Biochemist: The target is a cytoplasmic protein from Corynebacterium mastitidis: MGIDHHRLYAETTELSESLPGAEVYSFTPGWEAARVCGKWFMLTTVLKEERIVILKAAPEDAMALRQMYREITTGYHMNKRHWITVRAGGGMSAELLRELVTDSYRAVLGTIPRSRRPLGWERYLA

The starting nanobody, numbered sequentially, is: EVQLVESGGGLVRAGGSLRLSCAASLRDLGNSLYLVGWFRQDPGKEREFVAAILNIDGRTSYPDSVKGRFTISKDNARNAVYLQMNNLKPEDTAVYYCAVRRLGAPDPDYYYYWGQGTQVTVSS

Predicted complex (target, then binder):
Amino acid sequence: MGIDHHRLYAETTELSESLPGAEVYSFTPGWEAARVCGKWFMLTTVLKEERIVILKAAPEDAMALRQMYREITTGYHMNKRHWITVRAGGGMSAELLRELVTDSYRAVLGTIPRSRRPLGWERYLA
Amino acid sequence: EVQLVESGGGLVRAGGSLRLSCAASLRDLGNSLYLVGWFRQDPGKEREFVAAILNIDGRTSYPDSVKGRFTISKDNARNAVYLQMNNLKPEDTAVYYCAVRRLGAPDPDYYYYWGQGTQVTVSS
């Protein structure tokens, strides 16, 4: 069962807020982002009356996901090779969304030196 | 440990079919997102993506060069992934590798597990 527009926002922001060392905040009107150690792993806004969620993904992952899901396109306002845009729809289950958010967090966490990572990071990079 | 063993390669005439099998030990990947797939390579060339299947819901992806001719599938009970190759052409000749990629890996450039490869040769 795919998620709707309102669940896309709620699931994404709640999960992002729950990840070790992560915070969700409004960085400009109409835009929210999640960061860990100063680095973004999630951005969200409303584009043409549609909630979008922007997540980091490795280039090969991003290419595969875009081919498999109509709900996934290139990153809006972000590097097209390393970011994807996620929308609500029949193919976007809550389970898939949660894994995509978690994977974006992992990708960013991996760029942070081990000594600077938040407590609990090991569960996500093992 | 992730372990992958391919089988089913061989010599076949153009227009023929083969089914490749990949015995895959994927328990260590747990609940993470991963793609199981097939790549192929001619000597001296870069590996070419052929087919992938996503673990969470079984969605598949193919390049235009094989779309409609090749089908990837999985059998979780047998821990196996298959590539059914139909209407084979001489340009499909290559070593075929089973591969697994964990999505969201901290080092995205090199997070693949590879099998040994199996030769497919398509004669005119």
């Amino acid at each position: 069962m795919g998620i709707d527009h309102h669940r896309l926002y709620a699931e994404t922001t709640e999960l992002s807020e729950s990840l070790p060392g992560a915070e969700v905040y409004s960085f400009t009107p109409g835009w929210e982002a999640a960061r860990v150690c100063g680095k973004w792993f999630m951005l969200t806004t409303v584009l043409k009356e549609e909630r979008i969620v922007i997540l980091k993904a490795a280039p090969e992952d991003a290419m595969a996901l875009r081919q498999m899901y109509r709900e996934i396109t290139t990153g809006y306002h972000m590097n097209k090779r390393h970011w994807i845009t996620v929308r609500a729809g029949g193919g976007m289950s809550a389970e898939l969304l949660r894994e995509l958010v978690t994977d974006s967090y992992r990708a960013v966490l991996g760029t942070i030196p081990r000594s600077r990572r938040p407590l609990g990071w090991e569960r996500y990079l093992a | 440990e992730v372990q992958l063993v391919e089988s089913g390669g061989g010599l076949v005439r153009a227009g023929g079919s083969l089914r490749l099998s990949c015995a895959a030990s994927l328990r260590d990947l747990g609940n993470s997102l991963y793609l199981v797939g097939w790549f192929r390579q001619d000597p001296g060339k870069e590996r070419e993506f052929v087919a992938a299947i996503l673990n969470i819901d079984g969605r598949t992806s193919y390049p235009d060069s094989v779309k409609g001719r090749f089908t990837i599938s999985k059998d979780n009970a047998r821990n196996a992934v298959y590539l059914q190759m139909n209407n084979l052409k001489p340009e499909d000749t290559a070593v075929y590798y089973c591969a697994v990629r964990r999505l969201g890996a901290p080092d995205p450039d090199y997070y693949y597990y590879w099998g040994q490869g199996t030769q497919v040769t398509v004669s005119s």

All structures and binding outcomes here are computed rather than measured.

In the binder's CDR2, Ile56 rests against target Glu95 and Leu96. Does I56N make a better or a worse binder?

Structural biologist: A much worse one, by prediction. The mutant has no reliable pose, but a small polar amide probably cannot replace isoleucine's hydrophobic contact with that helix.

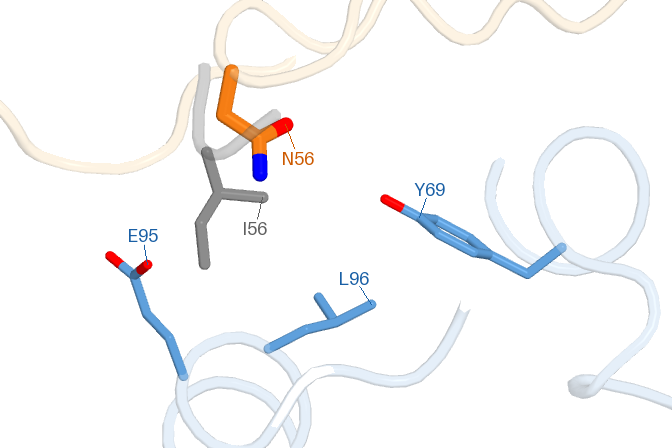
I56N beside target Tyr69, Glu95 and Leu96, with the old side chain gray, the new one orange and the target's residues blue. Only one of the repeated predictions is pictured each time, with dashes for its possible hydrogen bonds; some don't hold up in repeat predictions, and the text doesn't count them.

Biochemist: Binder Thr60 grazes target Met68, while Arg101 in CDR3 lies against target Glu60 and forms salt bridges with it and Asp61. Tighter or looser binding after T60W/R101F?

Structural biologist: Far looser in the model, with no trustworthy pose. Phenylalanine cannot pair with those carboxylates, but the bulky tryptophan arrives with it, so neither swap can be singled out.

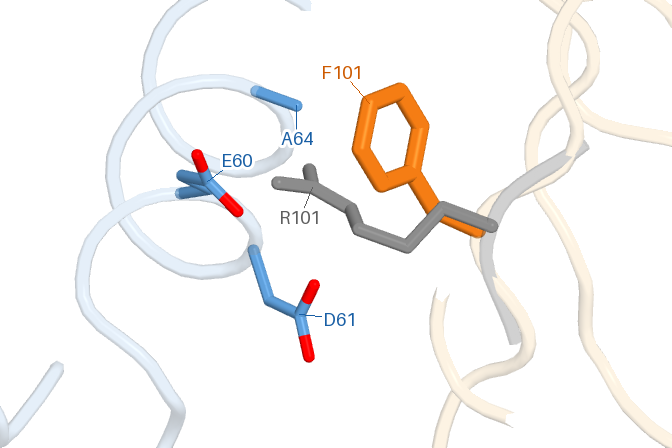
R101F, laid onto the parent's pose, near target Glu60, Asp61 and Ala64.

Biochemist: Ser61 in the binder's CDR2 hydrogen-bonds to target Gln67 and touches Met68. Could S61M cost some grip?

Structural biologist: No, the predicted grip tightens greatly. Methionine gives up the hydrogen bond but lies along target Ala64, Gln67 and Met68. Covering more of this helix with a flexible, nonpolar side chain seems worth the trade. This mutant becomes the parent.

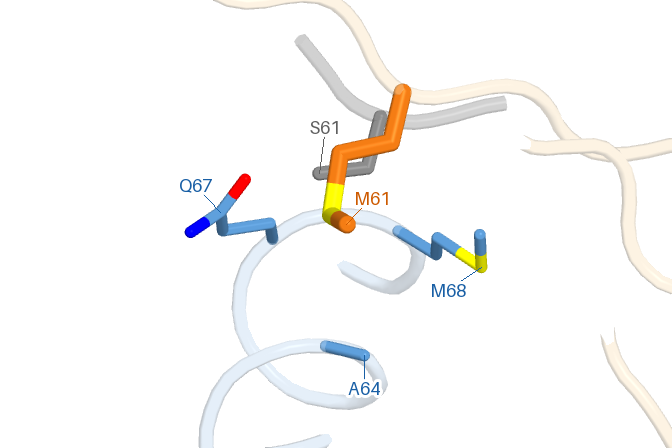
S61M with target Ala64, Gln67 and Met68.

Biochemist: Binder Leu29 in CDR1 has no lasting target contact, and Met61 has those you just described. Does L29F/M61S show enhanced affinity over the parent?

Structural biologist: No, predicted affinity is greatly diminished, and the pose is uncertain. Since methionine alone did so much better than serine, the reversion could explain the loss. The effect of phenylalanine remains unknown.

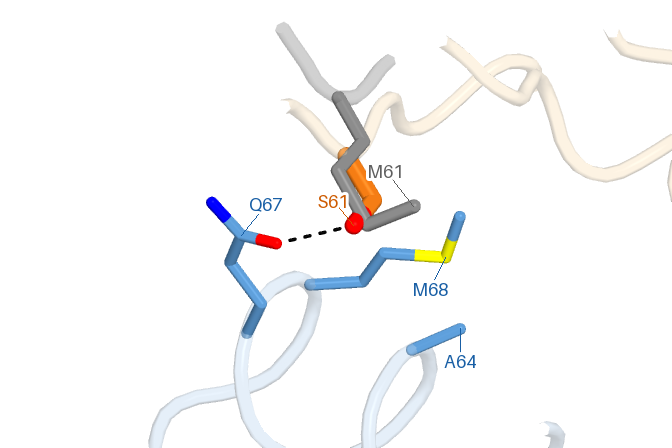
M61S with target Ala64, Gln67 and Met68.

Biochemist: Pro106 in the binder's CDR3 touches target Leu125. Good or bad for binding: P106I?

Structural biologist: Good, the model says. Isoleucine keeps that contact and reaches target Arg106, Leu109 and Trp121, while binder Arg102 settles against target Ala126. The branched side chain probably fills this largely hydrophobic patch better than proline. The swap joins S61M in the parent.

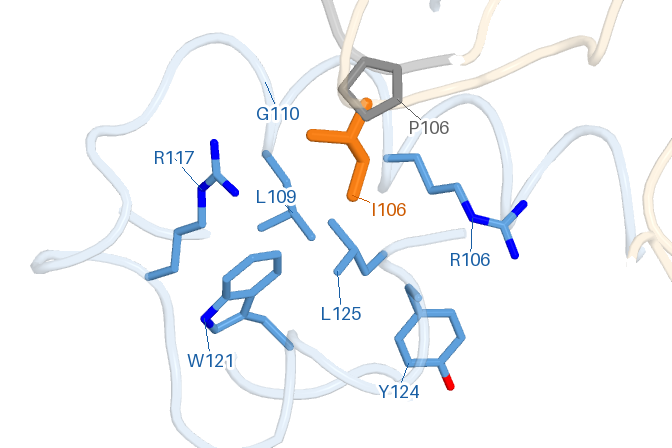
P106I among target Arg106, Leu109, Gly110, Arg117, Trp121, Tyr124 and Leu125.

Biochemist: Binder Arg59 in CDR2 lies against target Met68 and Tyr69 and hydrogen-bonds to the Met68 backbone. Is R59Y a better or a worse binder?

Structural biologist: It is predicted to be far worse, and no convincing pose emerges. A rigid ring may be unable to follow the surface and reach that backbone as arginine does.

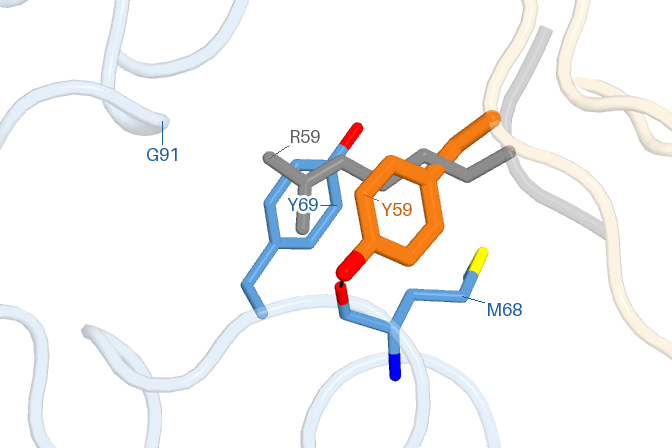
R59Y near target Met68, Tyr69 and Gly91.

Biochemist: In the binder's CDR1, Leu33 contacts target Leu96 and Glu99. Tighter or looser after L33V?

Structural biologist: Much looser, as computed. Valine still meets Glu99 but seems too short for Leu96. Binder Arg102 also loses target Ala126, and binder Leu103 loses target Leu65, so the leucine may help seat CDR3.

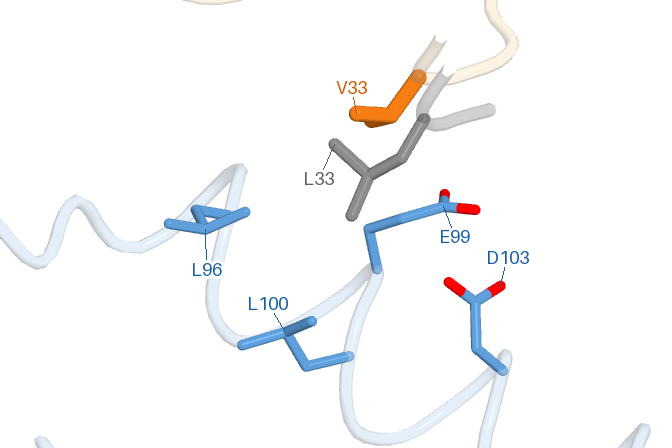
L33V beside target Leu96, Glu99, Leu100 and Asp103.

Biochemist: Binder Asp107 in CDR3 makes no consistent contact with the target. Could D107I cost any grip?

Structural biologist: Yes, the modelled grip loosens. Isoleucine finds no consistent partner either, so the contacts don't explain the loss.

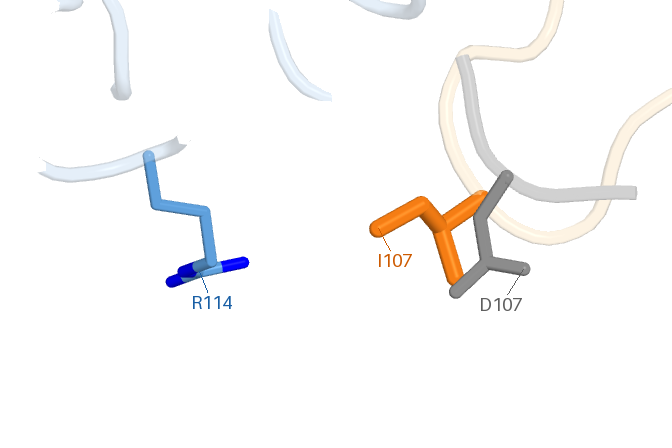
D107I with target Arg114.

Biochemist: Tyr112 in the binder's CDR3 rests on target Glu60 and hydrogen-bonds to it. Does Y112S enhance affinity?

Structural biologist: No, expected affinity is diminished. Serine keeps a hydroxyl but apparently lacks the reach to use it. Binder Arg101 also stops packing against Glu60, and binder Arg102 loses its hydrogen bond to target Ala126, hinting that the ring supports the loop.

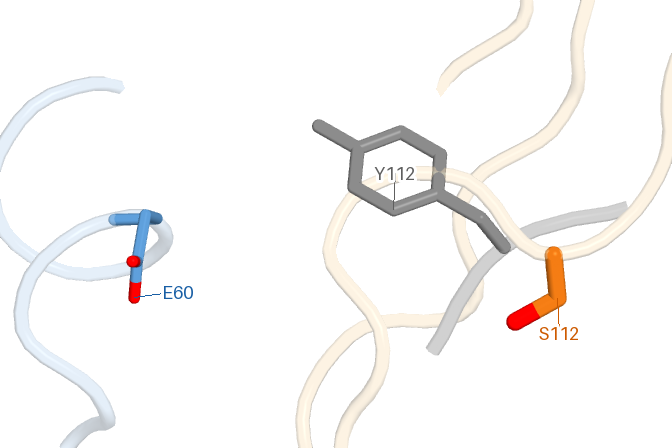
Y112S with target Glu60.

Biochemist: Binder Leu54 in CDR2 sits against target Met68 and Tyr69. Good or bad: L54V?

Structural biologist: Very bad, according to the prediction. Valine keeps Met68 but loses Tyr69, and a new contact between binder Ile56 and target Glu99 doesn't compensate. Leucine's length is probably needed to span both residues.

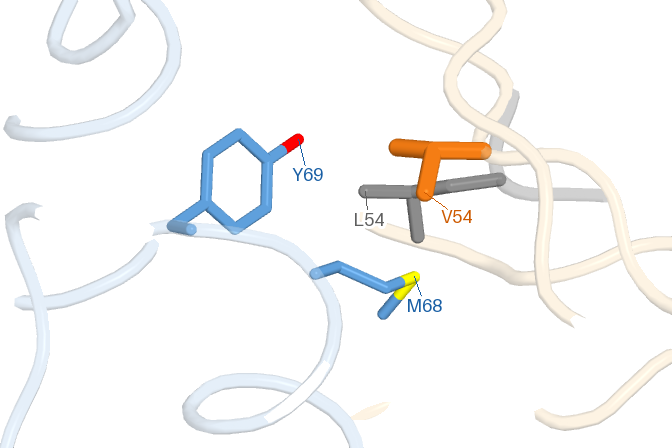
L54V with target Met68 and Tyr69.

Biochemist: The backbone of binder Gly104 in CDR3 hydrogen-bonds to target Asp61, and Tyr112 holds target Glu60. Does G104Y/Y112Q give a better or a worse binder?

Structural biologist: A far worse one, computationally. Tyr104 meets target Asp103 and Arg106, but the bond to Asp61 disappears. Gln112 has no stable target contact, and binder Arg102 leaves target Ala126 and Arg106. The serine mutant suggests that removing Tyr112 contributes, though these two swaps can't be separated.

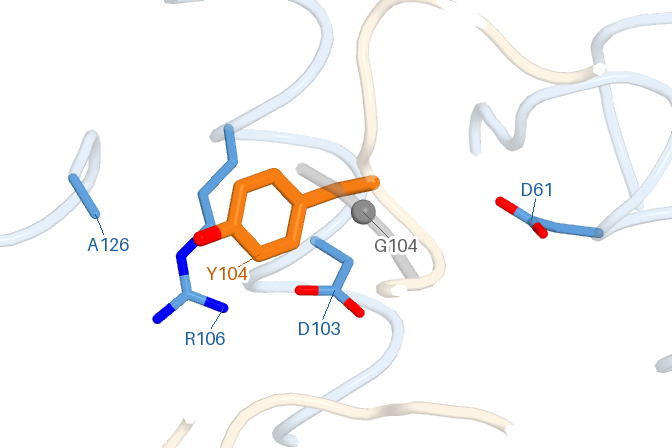
G104Y amid target Asp61, Asp103, Arg106 and Ala126.

Biochemist: Asp57 in the binder's CDR2 touches target Tyr69 and hydrogen-bonds to it. Tighter or looser with D57I?

Structural biologist: Predicted binding is far looser, without a dependable pose. Isoleucine's side chain cannot accept a hydrogen bond from the tyrosine hydroxyl, which is a likely cause.

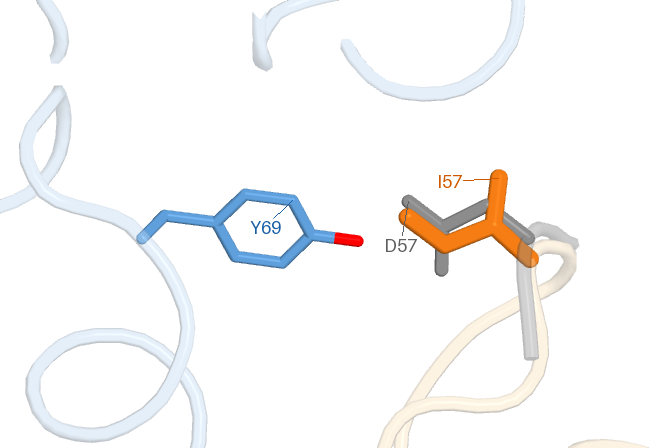
D57I with target Tyr69.

Biochemist: Binder Ile56 still lies on target Glu95 and Leu96. Could I56R cost some grip?

Structural biologist: Yes, the computed grip loosens sharply. Arginine forms a salt bridge with target Glu99 but abandons both original contacts. Together with the asparagine result, this suggests the site needs nonpolar packing, even with acidic residues nearby.

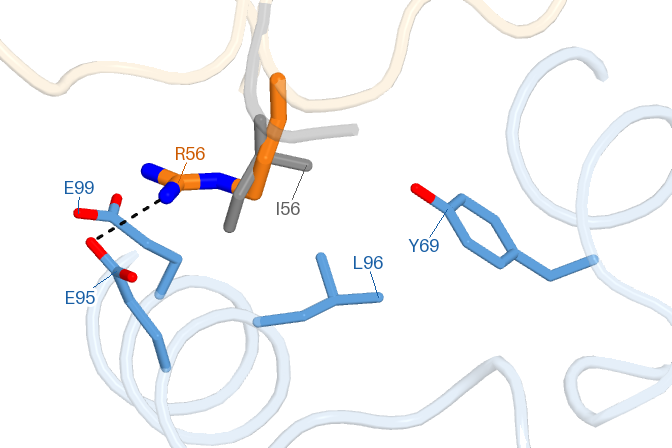
I56R near target Tyr69, Glu95, Leu96 and Glu99.

Biochemist: Binder Arg102 rests on target Ala126 and hydrogen-bonds to its backbone, close to the like charge of target Arg106. Does R102G show enhanced affinity?

Structural biologist: No, modelled affinity drops steeply, and the pose can't be trusted. The hold on Ala126 may outweigh any repulsion, and glycine could also make CDR3 too flexible.

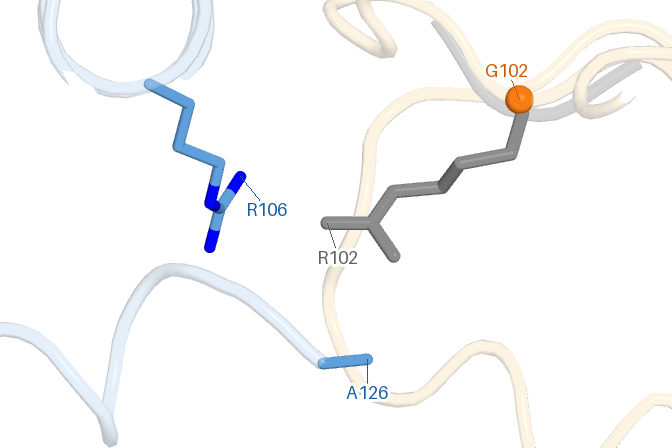
R102G with target Arg106 and Ala126.

Biochemist: In the binder's CDR1, Asp28 has no persistent target contact, and Ser32 only brushes target Glu99. Good or bad for binding: D28G/S32G?

Structural biologist: Good, in the prediction, so both swaps are kept. Gly28 stays clear and Gly32 still just brushes Glu99, leaving the gain unexplained by contacts. Extra loop freedom or less negative charge might help, but neither swap can claim the credit alone.

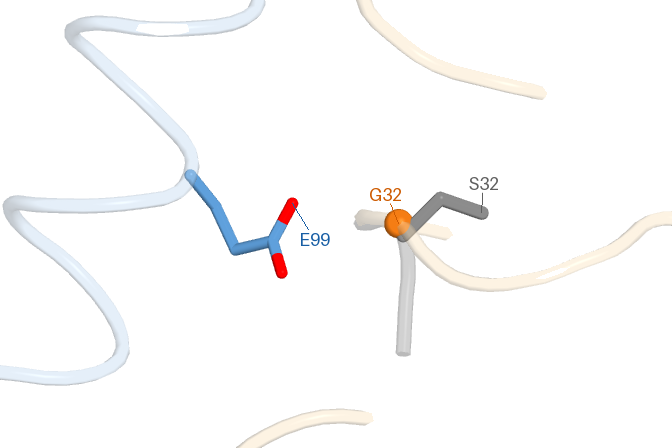
S32G with target Glu99.

Biochemist: Which design is best overall?

Structural biologist: The one carrying D28G/S32G/S61M/P106I, which has a confidently modelled interface and is predicted to bind far better than the starting nanobody: EVQLVESGGGLVRAGGSLRLSCAASLRGLGNGLYLVGWFRQDPGKEREFVAAILNIDGRTMYPDSVKGRFTISKDNARNAVYLQMNNLKPEDTAVYYCAVRRLGAIDPDYYYYWGQGTQVTVSS

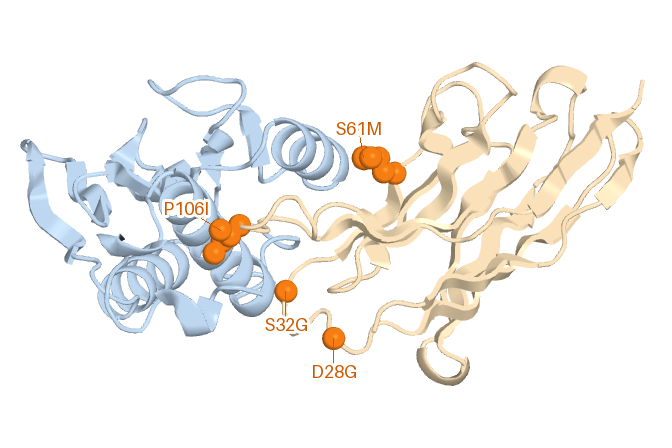
The whole final complex, with the target pale blue, the binder pale orange and side chains that differ from the start as orange spheres.

Biochemist: So what does this target want from a binder?

Structural biologist: The predictions favor nonpolar side chains with enough reach. Binder Leu33 and Ile56 cover target Leu96, Leu54 spans target Met68 and Tyr69, Met61 lies along target Ala64 and Gln67, and Ile106 meets target Arg106, Leu109 and Leu125. Binder Leu35 and Leu103 add packing on target Met68 and Leu65, respectively, though neither is varied here.

They also favor well-placed polar partners: binder Asp57 for target Tyr69, Arg59 and Arg102 for the target backbone at Met68 and Ala126, and Tyr112 for target Glu60. Binder Arg101 and the Gly104 backbone engage the target's acidic Glu60 and Asp61 patch, although both are changed only in double mutants.

On the binder, the predictions argue against shortening the leucines at 33 and 54, putting polar or charged residues at 56, or stripping out those hydrogen-bonding side chains. Positions with little direct contact deserve care too: the model prefers aspartate to isoleucine at 107 and favors the glycine pair at 28 and 32.